The target is the bacterial oxalurate catabolism protein HpxZ: MIAPGDIDAPEVLAELAAIFRDYERALMDNDVAALNRYFWADARVTRYGIADRQWGIDELVAYRAATPAPNFTRSLHHLRLHAFGPDLAVAQVEFLRSDTPLRGFQTQTWARLPEGWRIVAAHVSMIAFEDKA

The starting design is an 87-residue minibinder: VSGTIDLSGEEEITEEILEEIAEEIVEAAEDIISDAEAVFELIYNTLFVEYSIFELEEDDEATVDIDTGDYSLTLVLTKDSVSFSVS

Computed backbone of the complex, before any changes:
């Protein structure tokens, strides 16, 4: 059972922010090797993308290999990080891209495995949405 | 606690500038936050993503909202300023 004092521990949030930074850098650089390493190397990992879906690490590796480098910029909005104990976290963010008026919504579930923090489930969507703050 | 850090006089937003911003915010909120080093790293890495990786353009605005249960952090980032609120 996760105690309230184990939710959002500052040192865990700091680790997550660093990983989030490194993941976003790898994404914009299209660093395929790094992107693949951030995902759980297991048949049970999932990614539900804007227009596609990957079940298992083999499909994710194939997806990254086939995906061209971004030729747009992104800005991040409403970054939310929550840790539940030292080994489980959720990162959520909204994003805008320079090449579309749609707003992006991204959720990642992270787990600290023996090899480090890994994304075990990911979901990304883009919809017409006006942020009214 | 809240504030705005003016960047309009900076020719280049360097990593050193981002470190100074993060330190200033942590110092301003020292009575609220419990782990200054962790909060510094959180703010710094967030700023690095927005300014160094994504490189905000003149009219861009980025926002960050983090709520830990112990405090809330809001950052509003433009090429000319960082506005923050910690409560």
């Amino acid at each position: 059972m996760i105690a309230p004092g184990d939710i959002d521990a500052p040192e865990v949030l700091a680790e997550l922010a660093a990983i989030f930074r490194d993941y976003e850098r790898a994404l914009m650089d299209n660093d395929v090797a790094a992107l693949n390493r951030y995902f759980w190397a297991d048949a049970r990992v999932t990614r539900y993308g804007i227009a596609d879906r990957q079940w298992g690490i083999d499909e994710l590796v194939a997806y990254r290999a086939a995906t061209p480098a971004p030729n747009f910029t992104r800005s991040l909005h409403h970054l939310r990080l929550h840790a539940f104990g030292p080994d489980l976290a959720v990162a959520q963010v909204e994003f805008l891209r320079s090449d579309t008026p749609l707003r992006g919504f991204q959720t990642q579930t992270w787990a600290r495995l023996p090899e480090g923090w890994r994304i075990v489930a990911a979901h990304v969507s883009m919809i017409a949405f006006e942020d009214k703050a | 606690v809240s504030g705005t850090i003016d960047l309009s006089g900076e020719e280049e937003i360097t990593e050193e500038i981002l470190e100074e911003i993060a330190e200033e915010i942590v110092e301003a909120a020292e009575d609220i936050i419990s782990d200054a080093e962790a909060v510094f790293e959180l703010i710094y890495n967030t700023l690095f993503v927005e300014y160094s990786i994504f490189e905000l353009e003149e009219d861009d605005e980025a926002t960050v909202d983090i709520d830990t249960g112990d405090y809330s952090l809001t950052l509003v980032l433009t090429k000319d300023s960082v506005s923050f609120s910690v409560s």

The site spans a helical stretch of the target, from P10 to M28, and a neighbouring strand and loop around R74 to L79. The binder lays its second helix across this surface and sets its second strand beside target H78. All structures and binding effects here are computed, and none is measured. Each trial edits the reference, the best binder so far.

True or false: L to I at position 42, with G to K at 69, is predicted to cost the binder some binding.

Result: False; predicted binding rises greatly. In the second helix, L42 only grazes the target, whereas I42 settles against target L13 and A14, suggesting that its branched shape suits this nonpolar patch. Loop residue K69 brushes the target's N-terminal segment, where glycine made no lasting contact. Either edit could be responsible, and both enter the reference.

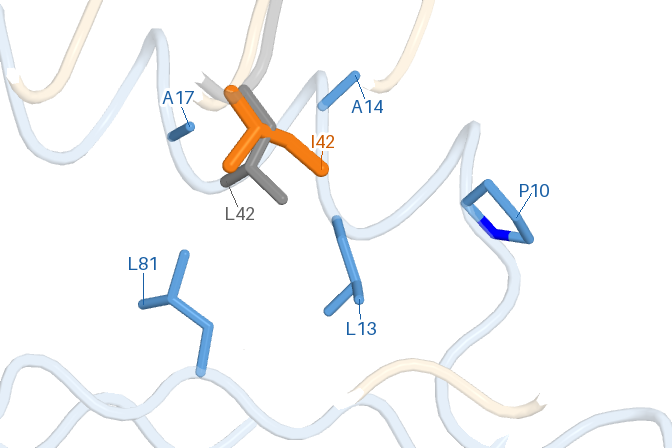
L to I at position 42 near target L13, A14 and A17, with the old side chain gray, the new one orange and target residues blue. Throughout, dashed lines are the polar contacts of just the one model drawn; the description keeps to bonds found in a majority of the models.

After T to I at position 63 and K to Y at 69, is the binder predicted to bind more or less avidly?

Result: Less avidly, it seems. Strand residue I63 still pairs with the backbone of target H78, but loses threonine's other hydrogen bond there and the pairing with L76. Y69 rests on target I7, which may not make up for the missing hydroxyl. The reference stays.

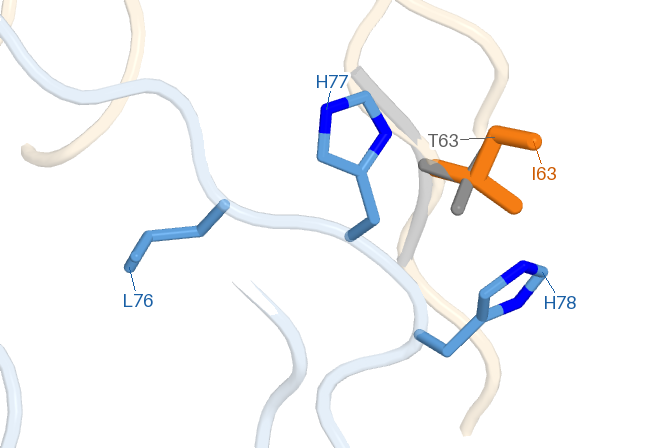
T to I at position 63 beside target L76, H77 and H78.

Do Y to E at position 44, E to K at 57, D to H at 67 and K to T at 69 impair predicted binding?

Result: Yes, severely, and the variant is dropped. It cannot be placed reliably on the target. All four original residues touch the target only lightly, so the contacts do not explain the loss.

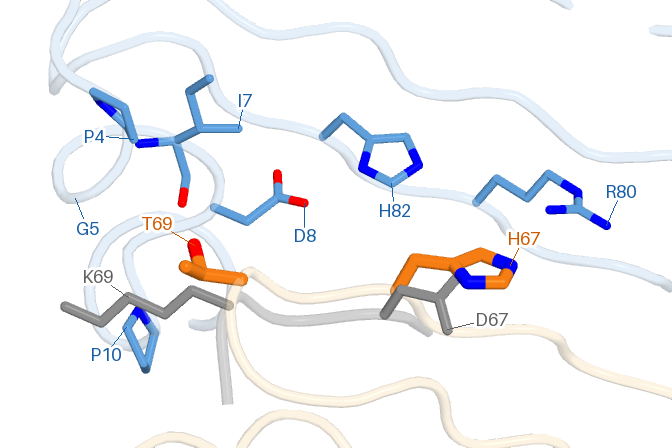
K to T at position 69 and D to H at 67, near target D8, P10 and R80.

Would adopting F to Y at both positions 48 and 54 improve our hit?

Result: Yes, a large predicted improvement, and both edits are kept. Helix residue Y48 still lies against target R21 and adds a hydrogen bond to R25. Loop residue Y54 keeps the ring's contacts with target E24, M28, R74 and L76 while hydrogen-bonding to E24 and R74. Tyrosine plausibly suits these spots because its ring covers nonpolar atoms while its hydroxyl reaches charged groups.

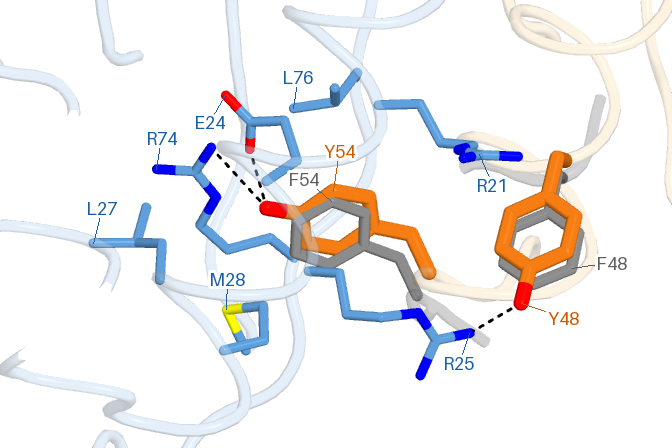
F to Y at positions 48 and 54, with target R21, E24, R25 and R74.

True or false: I to E at position 17, E to D at 37, Y to F at 44 and E to F at 50 are predicted to cost binding.

Result: False; predicted binding improves, and all four are carried forward. Helix residue F50 reaches target L79 as well as L76, a hydrophobic surface likely to prefer a ring to a carboxylate. Binder positions 17 and 37 stay off the interface and 44 stays marginal, making F50 the likeliest contributor, though it is not isolated.

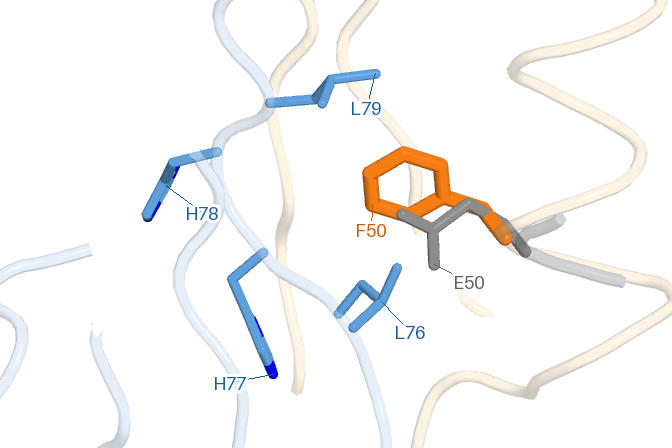
E to F at position 50 near target L76 and L79.

After D to T at position 67 and F to Y at 84, is predicted binding more or less avid?

Result: Apparently neither. Strand position 67 just skims target D8 with either side chain, and position 84 has no lasting contact. The reference stands.

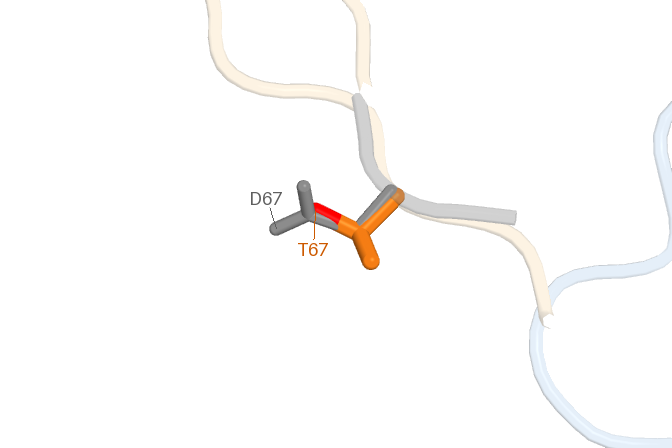
D to T at position 67, with no target residue near enough to draw.

Do T to Y at position 46, F to N at 50, Y to F at 54 and E to M at 61 impair predicted binding?

Result: Yes, greatly, so none is kept. N50 loses target L79 and scarcely reaches L76, while F54 cannot hydrogen-bond to E24 and R74. Y46 still meets target L79, and M61 gains a backbone hydrogen bond to H77. The losses at binder positions 50 and 54 probably dominate.

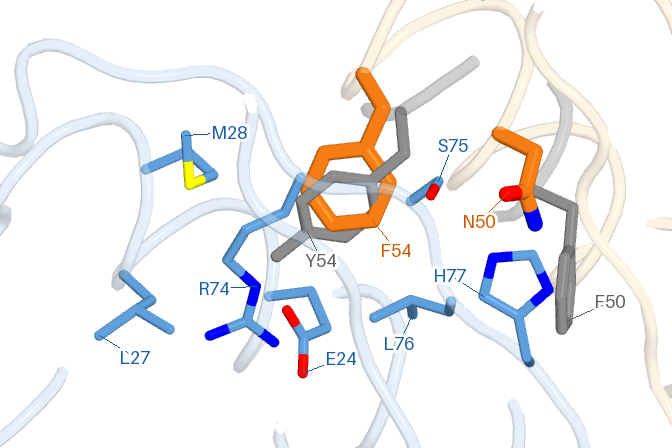
Y to F at position 54 and F to N at 50, near target E24, R74 and L76.

Would adopting Y to V at position 54 and E to I at 55 improve our hit?

Result: No, a large predicted setback. Small V54 retains only target L76, giving up E24, M28 and R74. Next to it, I55 meets target T73 and pairs with the R74 backbone, apparently too little to replace the ring and hydroxyl. The reference is unchanged.

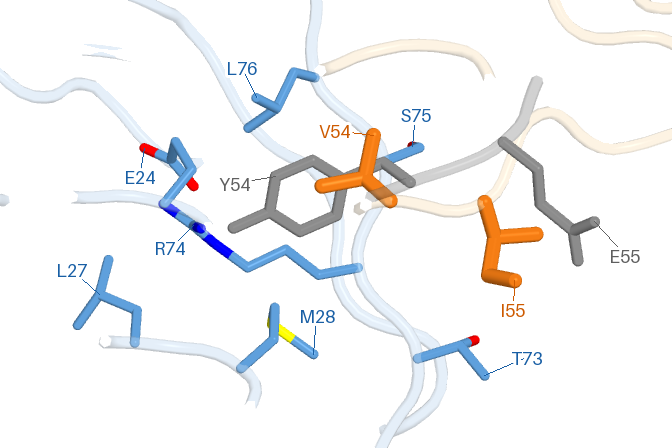
Y to V at position 54 and E to I at 55, near target M28, T73 and R74.

True or false: D to H at position 35 and V to Y at 49 are predicted to cost binding.

Result: True, by a wide margin, and both are discarded. No dependable binding arrangement emerges. In the reference, D35 lies by target P10, and V49 tucks against F20 and R21, where tyrosine may be too bulky.

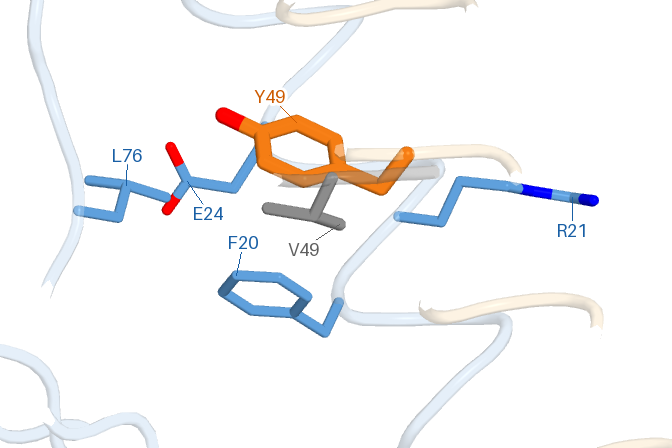
V to Y at position 49 beside target F20 and R21.

After F to Y at position 44, N to Q at 45, E to D at 61 and A to L at 62, is predicted binding more or less avid?

Result: Much less avid, it seems, so the reference remains. Q45 keeps asparagine's contacts with target A17, A18 and R21, and Y44 makes none that last. D61 hydrogen-bonds to target H77, and L62 leans on L76 and H77. However, binder F50 and T46 lose their hold on the target leucines, perhaps displaced by the larger L62.

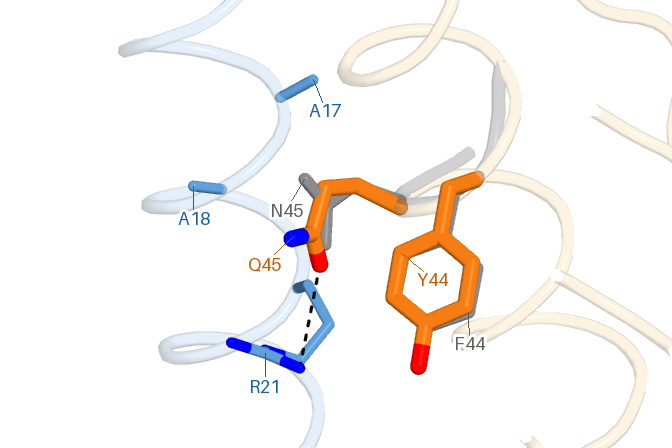
N to Q at position 45 and F to Y at 44, near target A17, A18 and R21.

Do F to V at position 44, Y to L at 48, F to M at 50 and I to Q at 53 impair predicted binding?

Result: Yes, and they are set aside. V44 is out of reach and L48 still touches target R21, but M50 loses L79 and Q53 loses R21. Binder Y54 also loses its hydrogen bond to target R74. Thinner hydrophobic coverage along the helix is a plausible cause.

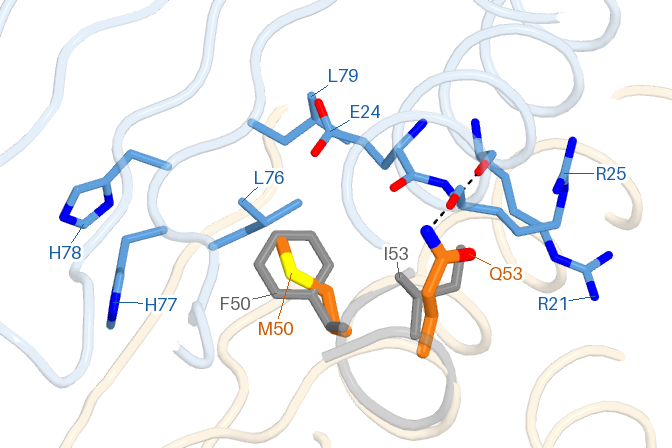
I to Q at position 53 and F to M at 50, near target R21, L76 and L79.

Would adopting D to K at position 35 and S to T at 85 improve our hit?

Result: No, it is predicted to be a lateral change and is not adopted. K35 replaces a like-charge encounter with target E11 by a salt bridge, while position 85 stays off the interface. A salt bridge from this loop may be too exposed to water to add much.

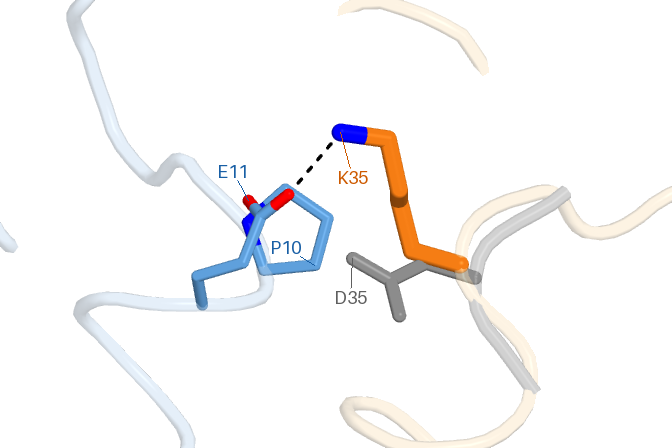
D to K at position 35 beside target P10 and E11.

True or false: E to L at position 55 and I to F at 66 are predicted to cost binding.

Result: False; predicted binding is about the same, and the reference holds. L55 remains peripheral. Strand residue F66 nestles against target L13 and L81, but binder T46 loses target L79, so gain and loss may cancel.

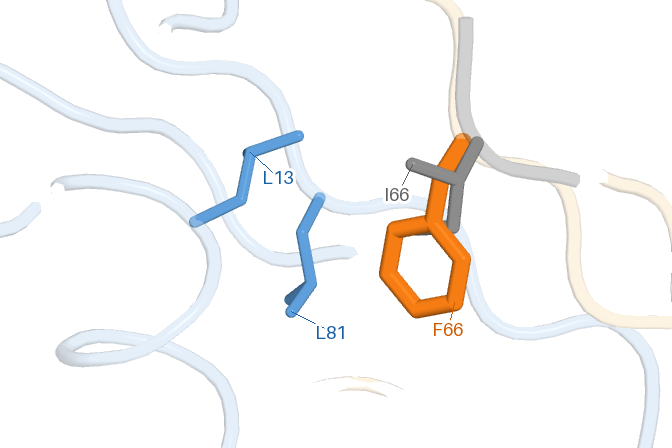
I to F at position 66 near target L13 and L81.

After N to R at position 45 and D to N at 60, is predicted binding more or less avid?

Result: Far less avid, it seems, with no trustworthy placement, and neither edit is kept. N45 fits against target A17 and A18 and hydrogen-bonds to R21, so a long, positive arginine could bring crowding and repulsion. The edit at 60, which touches target H77, may also matter.

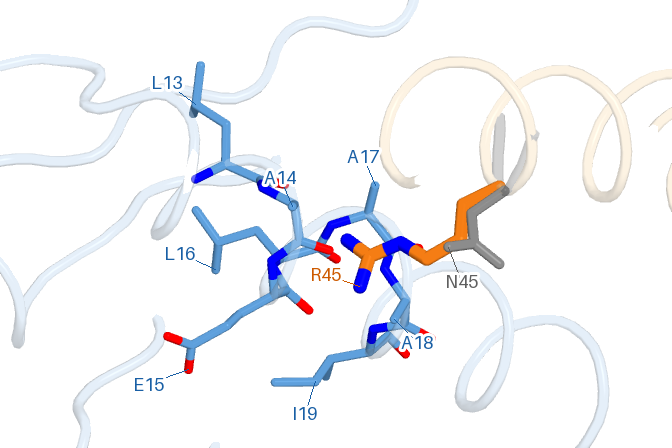
N to R at position 45, overlaid on the reference's pose near target A14, A17 and A18.

Do E to L at position 41, I to P at 42, I to K at 53 and D to S at 60 impair predicted binding?

Result: Yes, heavily; the complex becomes uncertain and the variant is dropped. Proline could distort the helix where I42 meets target L13 and A14, and K53 would put positive charge near target R21 and R25. The individual effects cannot be separated.

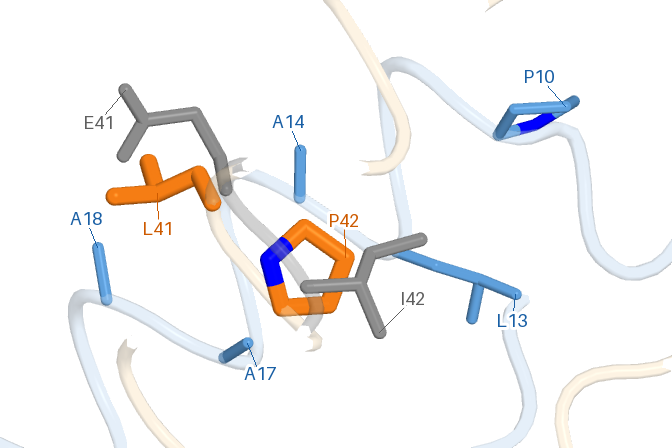
I to P at position 42 and E to L at 41, overlaid on the reference's pose near target L13, A14 and A17.

Would adopting A to L at position 38, Y to Q at 48, F to T at 50 and T to Q at 63 improve our hit?

Result: No, a large predicted setback, leaving the reference in place. L38 extends its reach to target E11 and A14, and Q48 still meets R21. But T50 loses target L76 and L79, and Q63 keeps only backbone pairing, shedding its side-chain hold on H78. These losses probably outweigh the gain.

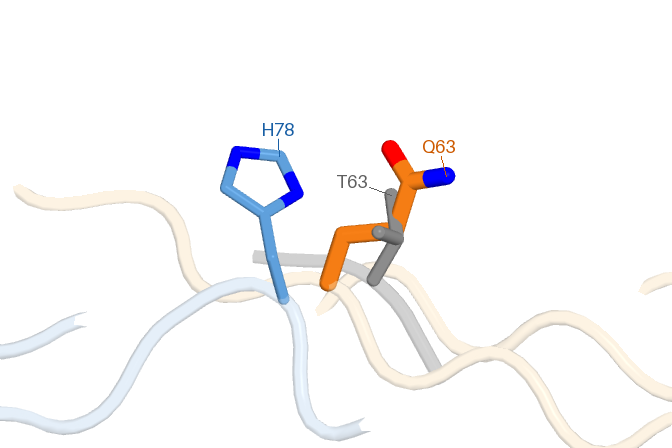
T to Q at position 63 beside target H78.

True or false: N to R at position 45 and I to E at 53 are predicted to cost binding.

Result: True, a great deal, and no convincing complex forms. E53 might complement target R21 and R25, but it replaces a hydrophobic contact and sits near E24. Both variants carrying R45 lose a reliable placement, which casts suspicion on arginine without isolating it. Neither edit is kept.

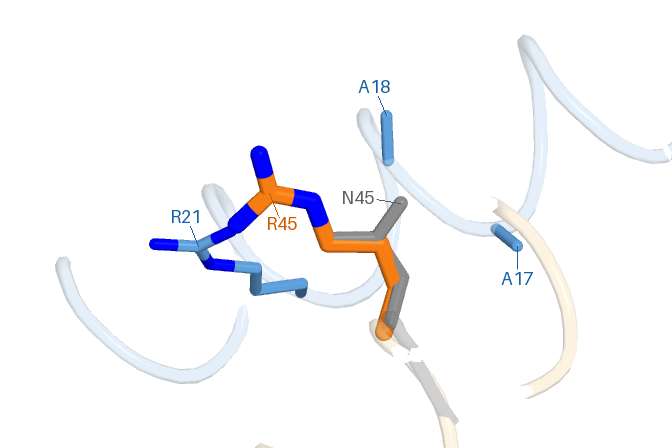
N to R at position 45, overlaid on the reference's pose near target A17, A18 and R21.

The best design overall comes from the fifth trial, has a confidently modelled interface, and is predicted to bind far better than the start: VSGTIDLSGEEEITEEELEEIAEEIVEAAEDIISDADAVFEIIFNTLYVFYSIYELEEDDEATVDIDTKDYSLTLVLTKDSVSFSVS

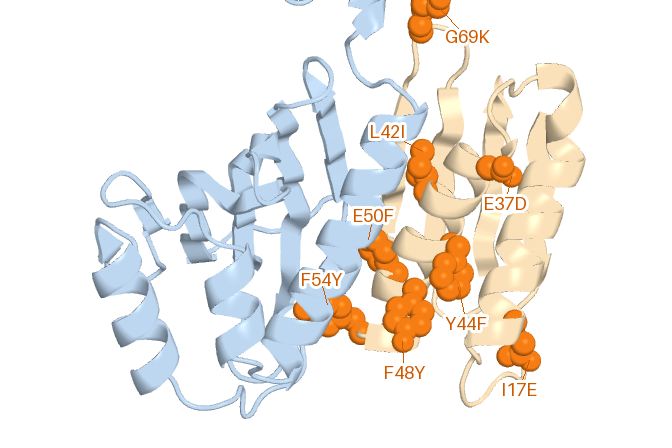
The final complex, with the target pale blue, the binder pale orange and side chains that differ from the start as orange spheres.

Although the edits come in groups, the predictions favor a consistent pattern. The binder's second helix carries much of the interface: branched I42 on target L13 and A14, compact polar N45 and aromatic Y48 at R21, small V49 by F20, aromatic F50 across L76 and L79, and hydrophobic I53 along R21, E24 and R25. In the following loop they favor Y54, with its ring against target M28 and L76 and hydrogen bonds to E24 and R74. On the strand they favor T63, which holds target H78 through both backbone and hydroxyl.

The predictions argue against arginine at binder position 45, proline at 42, bulk at 49, polar replacements at 50 and 53, and losing the hydroxyl at 54 or 63. An added salt bridge at 35 or a larger hydrophobic side chain at 66 brings no clear predicted gain.